The starting design is a 119-residue nanobody set against a DUF3717 domain-containing protein from Chromobacteriaceae, resting mainly on the target's helices. The structures and binding effects described here, however plausible, are computed and not measured.

Target: MERITIQELQRAIGRCIHAEQKEPYRLPADASKMANVFGQMIYYQVDSWPVDDMKASEVEAFLRWKH

Starting nanobody: QVQLVESGGGLVQAGGTLKLSCAASGSIYDDDFMAWYRQAPGKQRELVASILYGVITFYADSVKGRFTISKDNAENTLYLRMNSLKPEDTAVYYCKARIFGEYSTTNYWGQGTQVTVSS

Folding the sequences together gives this model.
């Protein structure tokens, strides 16, 4: 896996929130990590992001929720 | 189809407060990502603030601490509360929705609302 798409990331964030969010306005740790990457993609107006430009914790969070 | 209609723009003095609204009509399946963009004369359109899943927010550095994005899911309306306005905030403000399908996305834009901040 060389790049992730914004659709894959948005879906992974949604899965994490649905499964782990216990209170409104408190993000699960994995969702927060993935949200950092999503925010960069929005800022740079890109639809994919290199895995090599992600922190290890962000990659691990994505891999836990990509499916 | 989704239609986005902005309101709440106008003329305000520096240091003032303004609240923009963006009413979404049509299908509501699609409000996973919403944002405010702005475009000043002679400049490129820039992201001001965005919200994902109604809870994950991002702000441009130039507005951080002054602007607050929020969404009312019951009213299907996106808001931007703008405090401590500066002349540099003068722009047309656009509402955007991005709807994520399985293999695609669809973007919807409003027509924009003018905000003018006088010194």
């Amino acid at each position: 896996m060389e790049r992730i798409t914004i659709q894959e990331l948005q879906r992974a964030i949604g899965r994490c929130i649905h499964a782990e969010q216990k209170e409104p306005y408190r993000l699960p740790a994995d969702a927060s990590k993935m949200a950092n990457v999503f925010g960069q993609m929005i800022y740079y107006q890109v639809d994919s992001w290199p895995v090599d430009d992600m922190k290890a914790s962000e990659v691990e969070a994505f891999l836990r929720w990509k499916h | 189809q989704v239609q986005l209609v902005e309101s709440g723009g106008g003329l305000v003095q520096a240091g003032g407060t303004l609240k923009l609204s963006c009413a979404a009509s049509g299908s509501i399946y699609d409000d996973d990502f919403m944002a405010w963009y702005r475009q000043a004369p002679g400049k490129q359109r820039e992201l001001v603030a965005s919200i994902l899943y109604g809870v994950i927010t991002f702000y441009a550095d130039s507005v951080k601490g002054r602007f607050t994005i929020s969404k009312d899911n019951a009213e299907n309306t996106l808001y931007l509360r703008m405090n401590s306005l500066k002349p540099e905030d003068t722009a047309v403000y656009y509402c955007k929705a991005r709807i994520f399908g399985e293999y695609s996305t669809t973007n919807y834009w409003g027509q924009g609302t003018q905000v003018t901040v006088s010194s």

Numbering runs sequentially along each chain. The binder's F33 (CDR1), L47 (framework) and L52, I56 and F58 (CDR2) cover a greasy target patch around I13, A35, F38 and I42. Binder Y53 hydrogen-bonds to target Q10 and lies against I13, G14 and I17. In CDR3, F100 meets the target's I6, Q7, Q10 and F38, while R98 forms a salt bridge with target D47. Each variant is built on the best design so far, the template.

We begin with Y29->G, at a CDR1 position with no steady target contact. Once the swap is made, the predicted interaction is about the same, and the template stays. Glycine makes no contact either, so the ring seems dispensable.

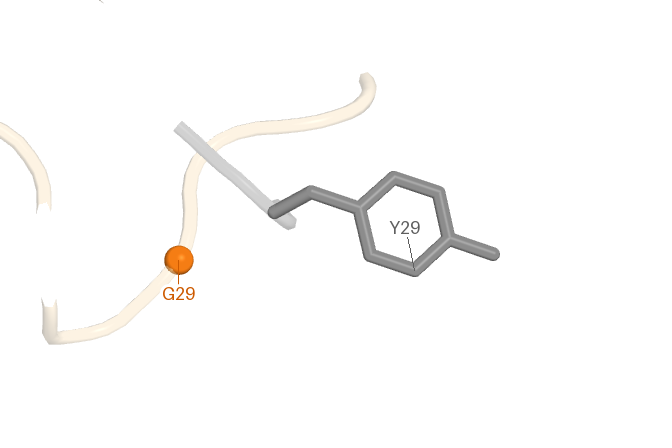
Y29->G, with no target residue near enough to draw; close-ups show old side chains in gray, new ones in orange and target residues in blue. Here and below, any dashes link polar atoms that lie close in one sampled model; the text goes by what most predictions agree on, which may be fewer bonds.

Next come L52->Y, Y53->T, F100->Y and Y103->K. The first three sit on the target's helices, while Y103 only grazes target Q7. Introducing them sharply lowers predicted affinity. No reliable pose emerges, perhaps because three central contacts change together.

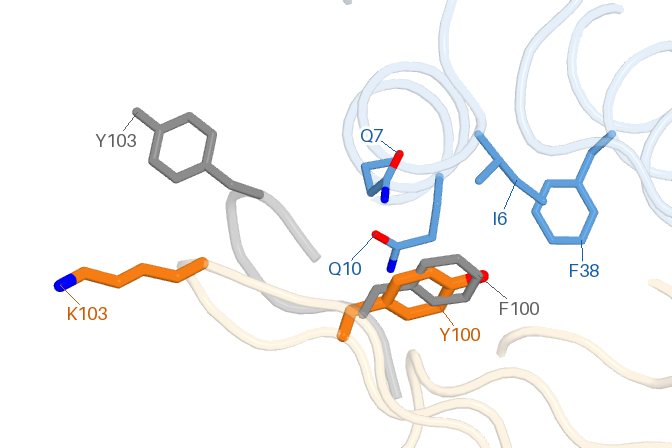
F100->Y and Y103->K, laid onto the template's pose, by target I6, Q7, Q10 and F38.

F33->L and L52->N alter two residues resting on target F38, while V55->F and Y103->R alter two that skim target L27 and Q7. The modelled interface is far worse than the template's. F55 reaches target Y25 and L27, but L33 loses F38, N52 loses I13, and Y53's grip on Q10 loosens. Polar asparagine probably suits this greasy patch poorly.

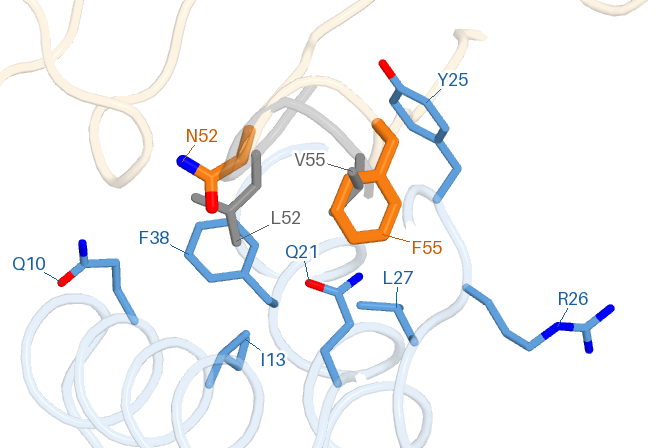
V55->F and L52->N near target I13, Y25, L27 and F38.

T105->H replaces a CDR3 threonine lying against target Q7. With this swap, the predicted interaction is weakened. Histidine still touches Q7, but R98 loses target I6 and D47, and Y53 loses a hydrogen bond to Q10. The larger ring may shift how the binder sits.

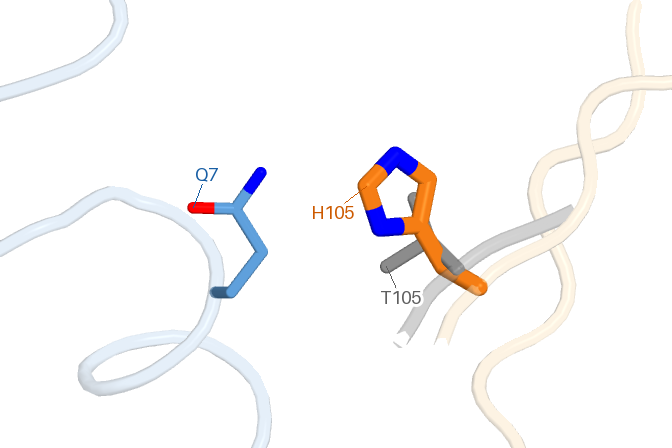
T105->H beside target Q7, with the old binder laid onto the new pose.

Another variant combines S50->D, L52->F, I56->N and R98->G. S50 has no steady contact, L52 and I56 cover hydrophobic target residues, and R98 holds the salt bridge. These swaps cut expected affinity steeply and leave no dependable pose. Added polarity near the greasy patch could contribute.

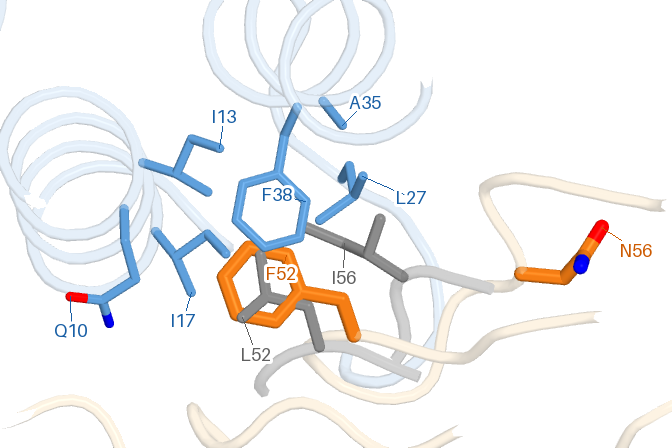
L52->F and I56->N among target I13, L27, A35 and F38.

Y103->D puts an acid where tyrosine brushes target Q7. The computed interface is about as good as the template's, which we keep. Aspartate also just brushes Q7, suggesting this position matters little.

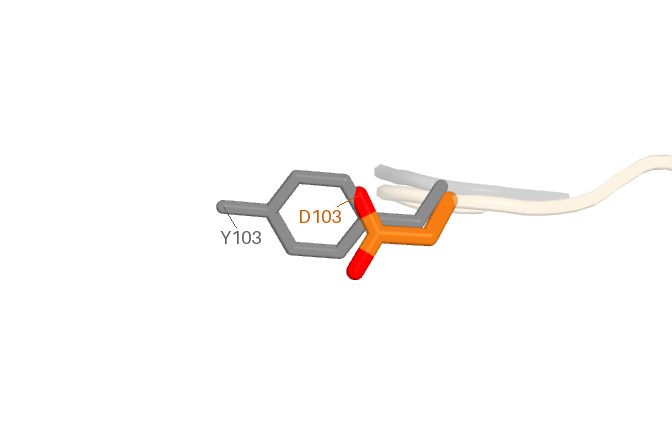
Y103->D, with no target residue near enough to draw.

Now F33->V joins Y103->D and T105->H. F33 touches target F38 and I42, and the other two lie by Q7. Once all three are in, the predicted interaction is weaker. H105 hydrogen-bonds to Q7, but V33 loses I42, and Y53, R98 and F100 each shed some packing. Since T105->H hurts this template alone, valine need not be responsible.

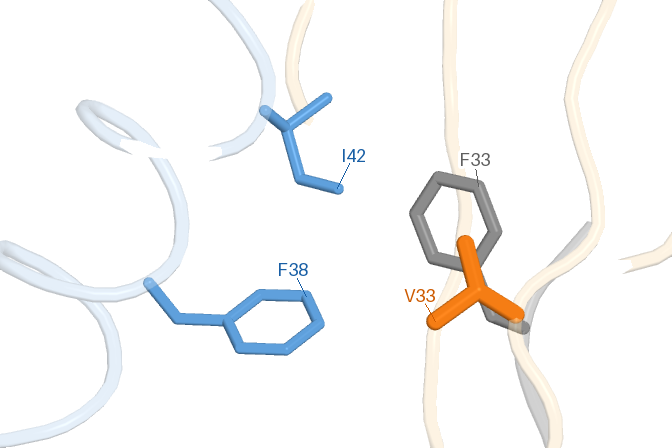
F33->V beside target F38 and I42.

D32->N and S50->V change residues without steady contacts, while L52->A and F100->K change two that share target F38. Introducing the set greatly reduces predicted affinity, and no pose is trustworthy. Alanine may leave a hollow, and lysine brings charge where a ring was packed.

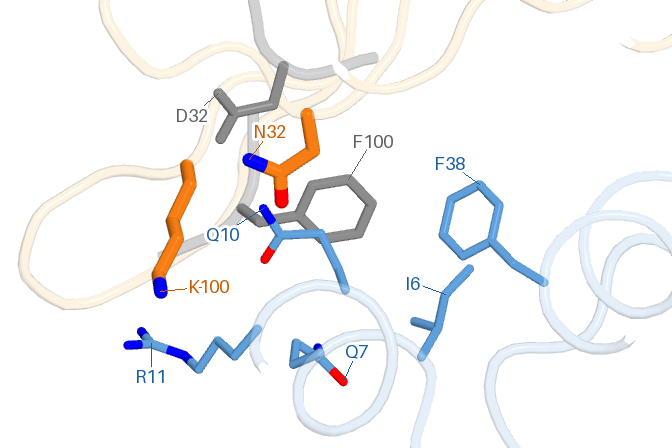
F100->K and D32->N, laid onto the template's pose, near target I6, Q7, Q10, R11 and F38.

L52->R and F58->I arrive with S104->R. L52 touches target I13 and F38, F58 covers A35, F38 and G39, and S104 grazes Q7. The modelled interface falls far below the template's, with no settled pose. Burying arginine at 52 would plausibly be costly.

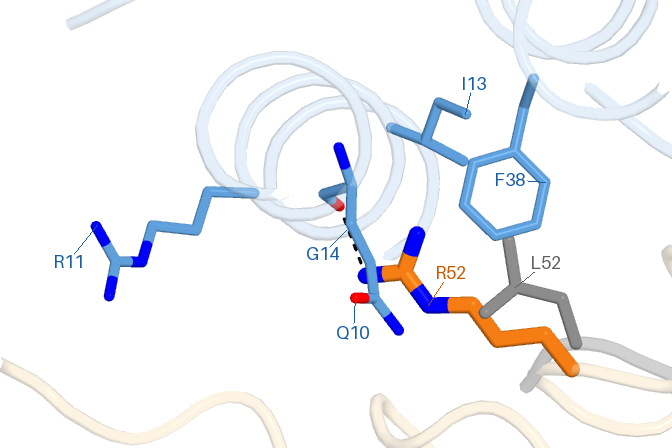
L52->R among target Q10, R11, I13, G14 and F38.

Next are G54->D, V55->I, F58->H and R98->I. G54 has no steady contact, V55 skims target L27, F58 sits on the greasy patch and R98 pairs with target D47. With these swaps, the predicted interaction is strengthened, and this becomes the template. I55 lies along the target's Y25, R26 and L27, and the backbones of G101 and S104 hydrogen-bond to Q7. These gains may outweigh the lost salt bridge and H58's lighter contact, though no swap can be credited alone.

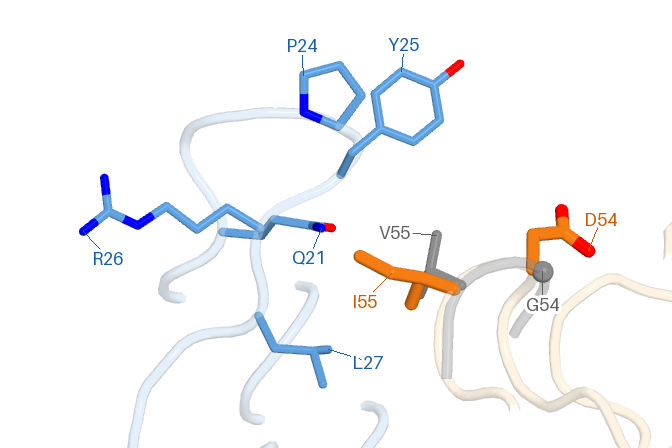
V55->I and G54->D by the target loop containing Y25, R26 and L27.

I55->F, F100->V and G101->L alter that loop contact, CDR3's central ring and a glycine whose backbone bonds to target Q7 and R11. Introducing them lowers expected affinity drastically, leaving no reliable pose. Valine covers less surface, and leucine may not fit the backbone shape glycine allows.

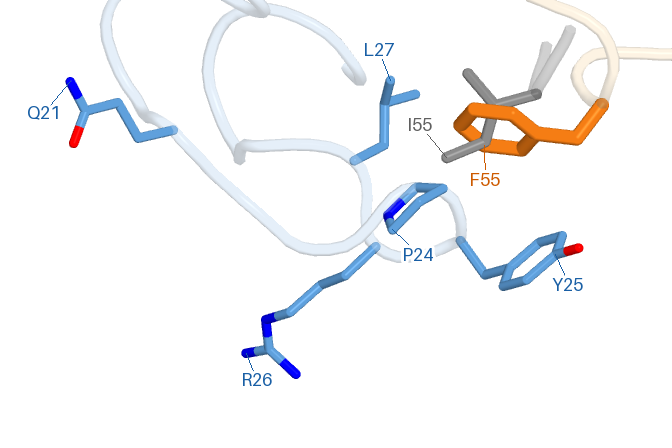
I55->F near target Y25, R26 and L27.

D31->G, L52->Y, Y53->R and F100->W follow. In this template D31 makes a backbone hydrogen bond to target Q10, Y53 and F100 also touch Q10, and L52 rests on F38. The computed interface is much worse, and its pose uncertain. Bulkier residues may crowd the helices.

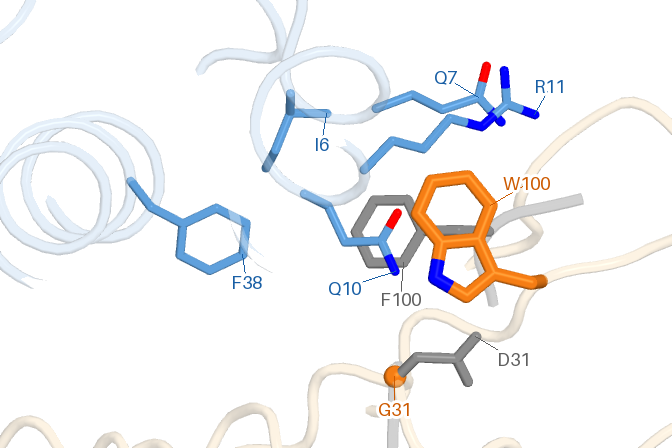
F100->W and D31->G, laid onto the template's pose, by target I6, Q7, Q10, R11 and F38.

D31->L, F33->D and I98->V change residues that respectively bond to target Q10, cover F38 and I42, and graze I42. Once they are made, the predicted interaction is badly undermined, with no convincing pose. An acid facing two hydrophobic side chains is a likely culprit.

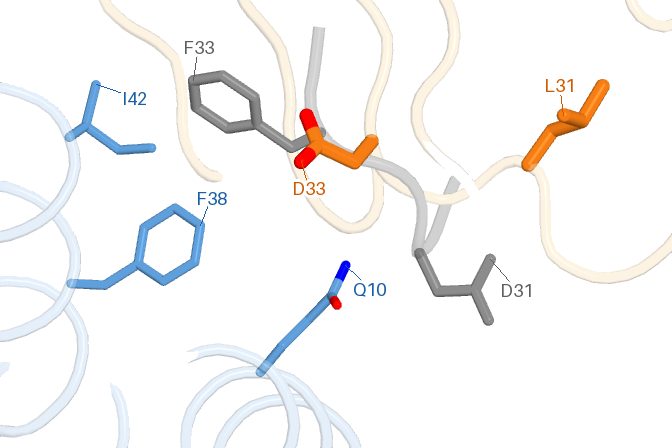
F33->D and D31->L near target Q10, F38 and I42.

T57->I, T105->H and T106->I replace three threonines, of which only T105 touches the target, lightly at Q7. Introducing them raises predicted affinity, making this the template. H105 now nestles against target I6, Q7 and D47 and hydrogen-bonds to Q7, while G101 and S104 lose their bonds to it. Neither isoleucine makes steady contact. The earlier removal of R98 may have made room for histidine, but no variant isolates that.

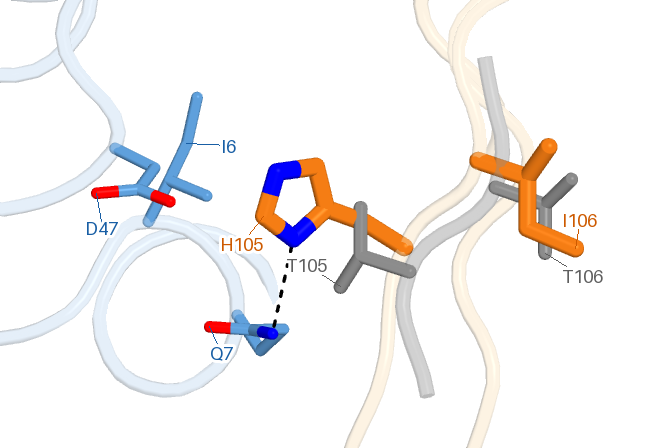
T105->H and T106->I near target I6, Q7 and D47.

Then come L52->R, I55->L, G101->K and S104->Q, at positions touching target F38, the Y25 loop, R11 and, faintly, Q7. The modelled interface is far poorer than the template's, and no pose holds. Arginine faces greasy surface, and lysine may repel R11.

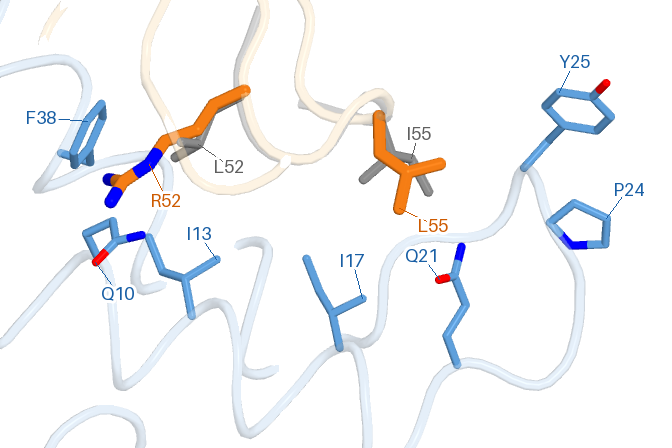
I55->L and L52->R, laid onto the template's pose, near target I13, Y25 and F38.

L52->V, I55->V, S104->R and H105->Y alter the contacts with target F38, the Y25 loop, Q7 and D47. With them in place, the predicted interaction is much weaker, and the pose doubtful. The shorter valines may underfill their sites.

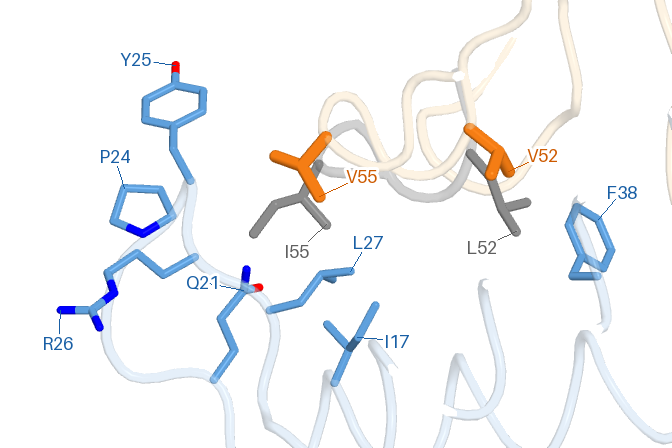
I55->V and L52->V by target Y25, R26, L27 and F38.

I56->Q, F100->L, E102->W and H105->N come together. I56 touches target L27 and A35, E102 contacts R11, and F100 and H105 share I6 and Q7. Introducing these sharply reduces expected affinity. Without a dependable pose, the loss of two rings and a greasy contact is only a possible explanation.

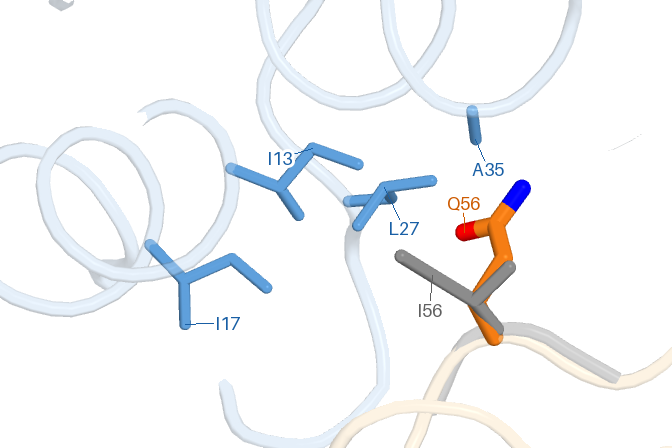
I56->Q, laid onto the template's pose, among target I13, I17, L27 and A35.

F33->V, on its own, shrinks the ring lying on target F38 and I42. The computed interface is better than the template's, so the swap is kept. Valine retains F38, and the framework engages: binder Y37 hydrogen-bonds to target I42's backbone and touches Q45, while binder R45 makes a backbone hydrogen bond to target Q45. F100 lets go of F38, and H105 of Q7. The smaller side chain probably lets the framework settle closer.

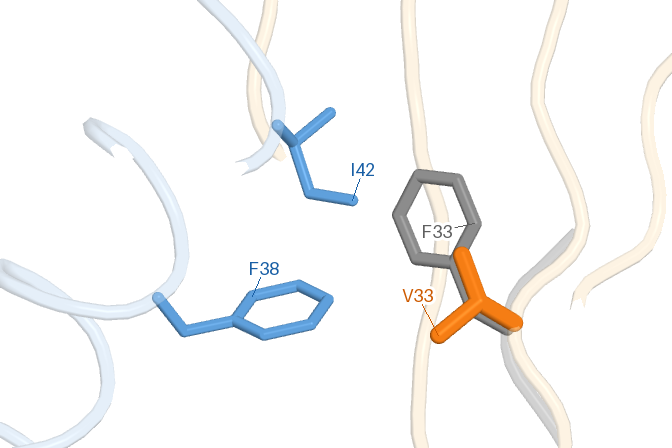
F33->V next to target F38 and I42.

This is the best design overall, predicted to be far better than the start and to have a confident pose. It carries F33->V, G54->D, V55->I, T57->I, F58->H, R98->I, T105->H and T106->I.

Final nanobody: QVQLVESGGGLVQAGGTLKLSCAASGSIYDDDVMAWYRQAPGKQRELVASILYDIIIHYADSVKGRFTISKDNAENTLYLRMNSLKPEDTAVYYCKAIIFGEYSHINYWGQGTQVTVSS

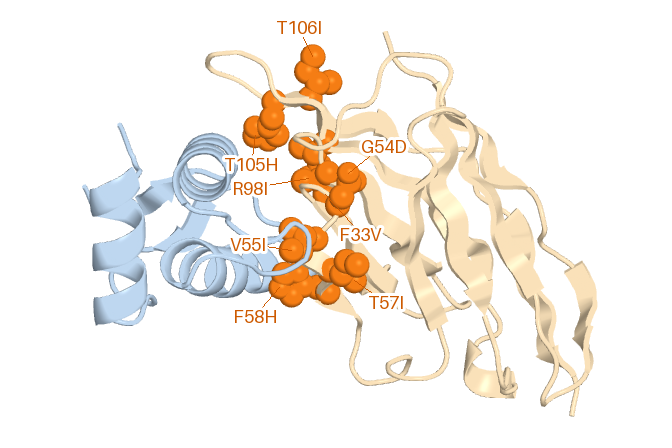
The final complex, with the target pale blue, the binder pale orange and changed side chains as orange spheres.

For this target, the predictions favor a hydrophobic center edged with hydrogen bonds. Keep binder L52 on target F38, I56 against I13, L27 and A35, and F100 on I6, Q7 and Q10. Binder Y53 suits its helix, offering a ring for packing and a polar group beside Q10. Every variant changing any of these four fares far worse, though always alongside other swaps.

Around that center, the models favor isoleucine at 55 for the target's Y25 loop and glycine at 101 by R11. In the final pose, binder H58 hydrogen-bonds to target A35's backbone. Valine at 33 and histidine at 105 appear only in the later winners, so their value likely depends on their surroundings. Positions 29 and 103 look tolerant, and the starting salt bridge is dispensable. The predictions argue against polar or charged side chains at 52 and 56, an acid at 33, and reworking several central contacts at once.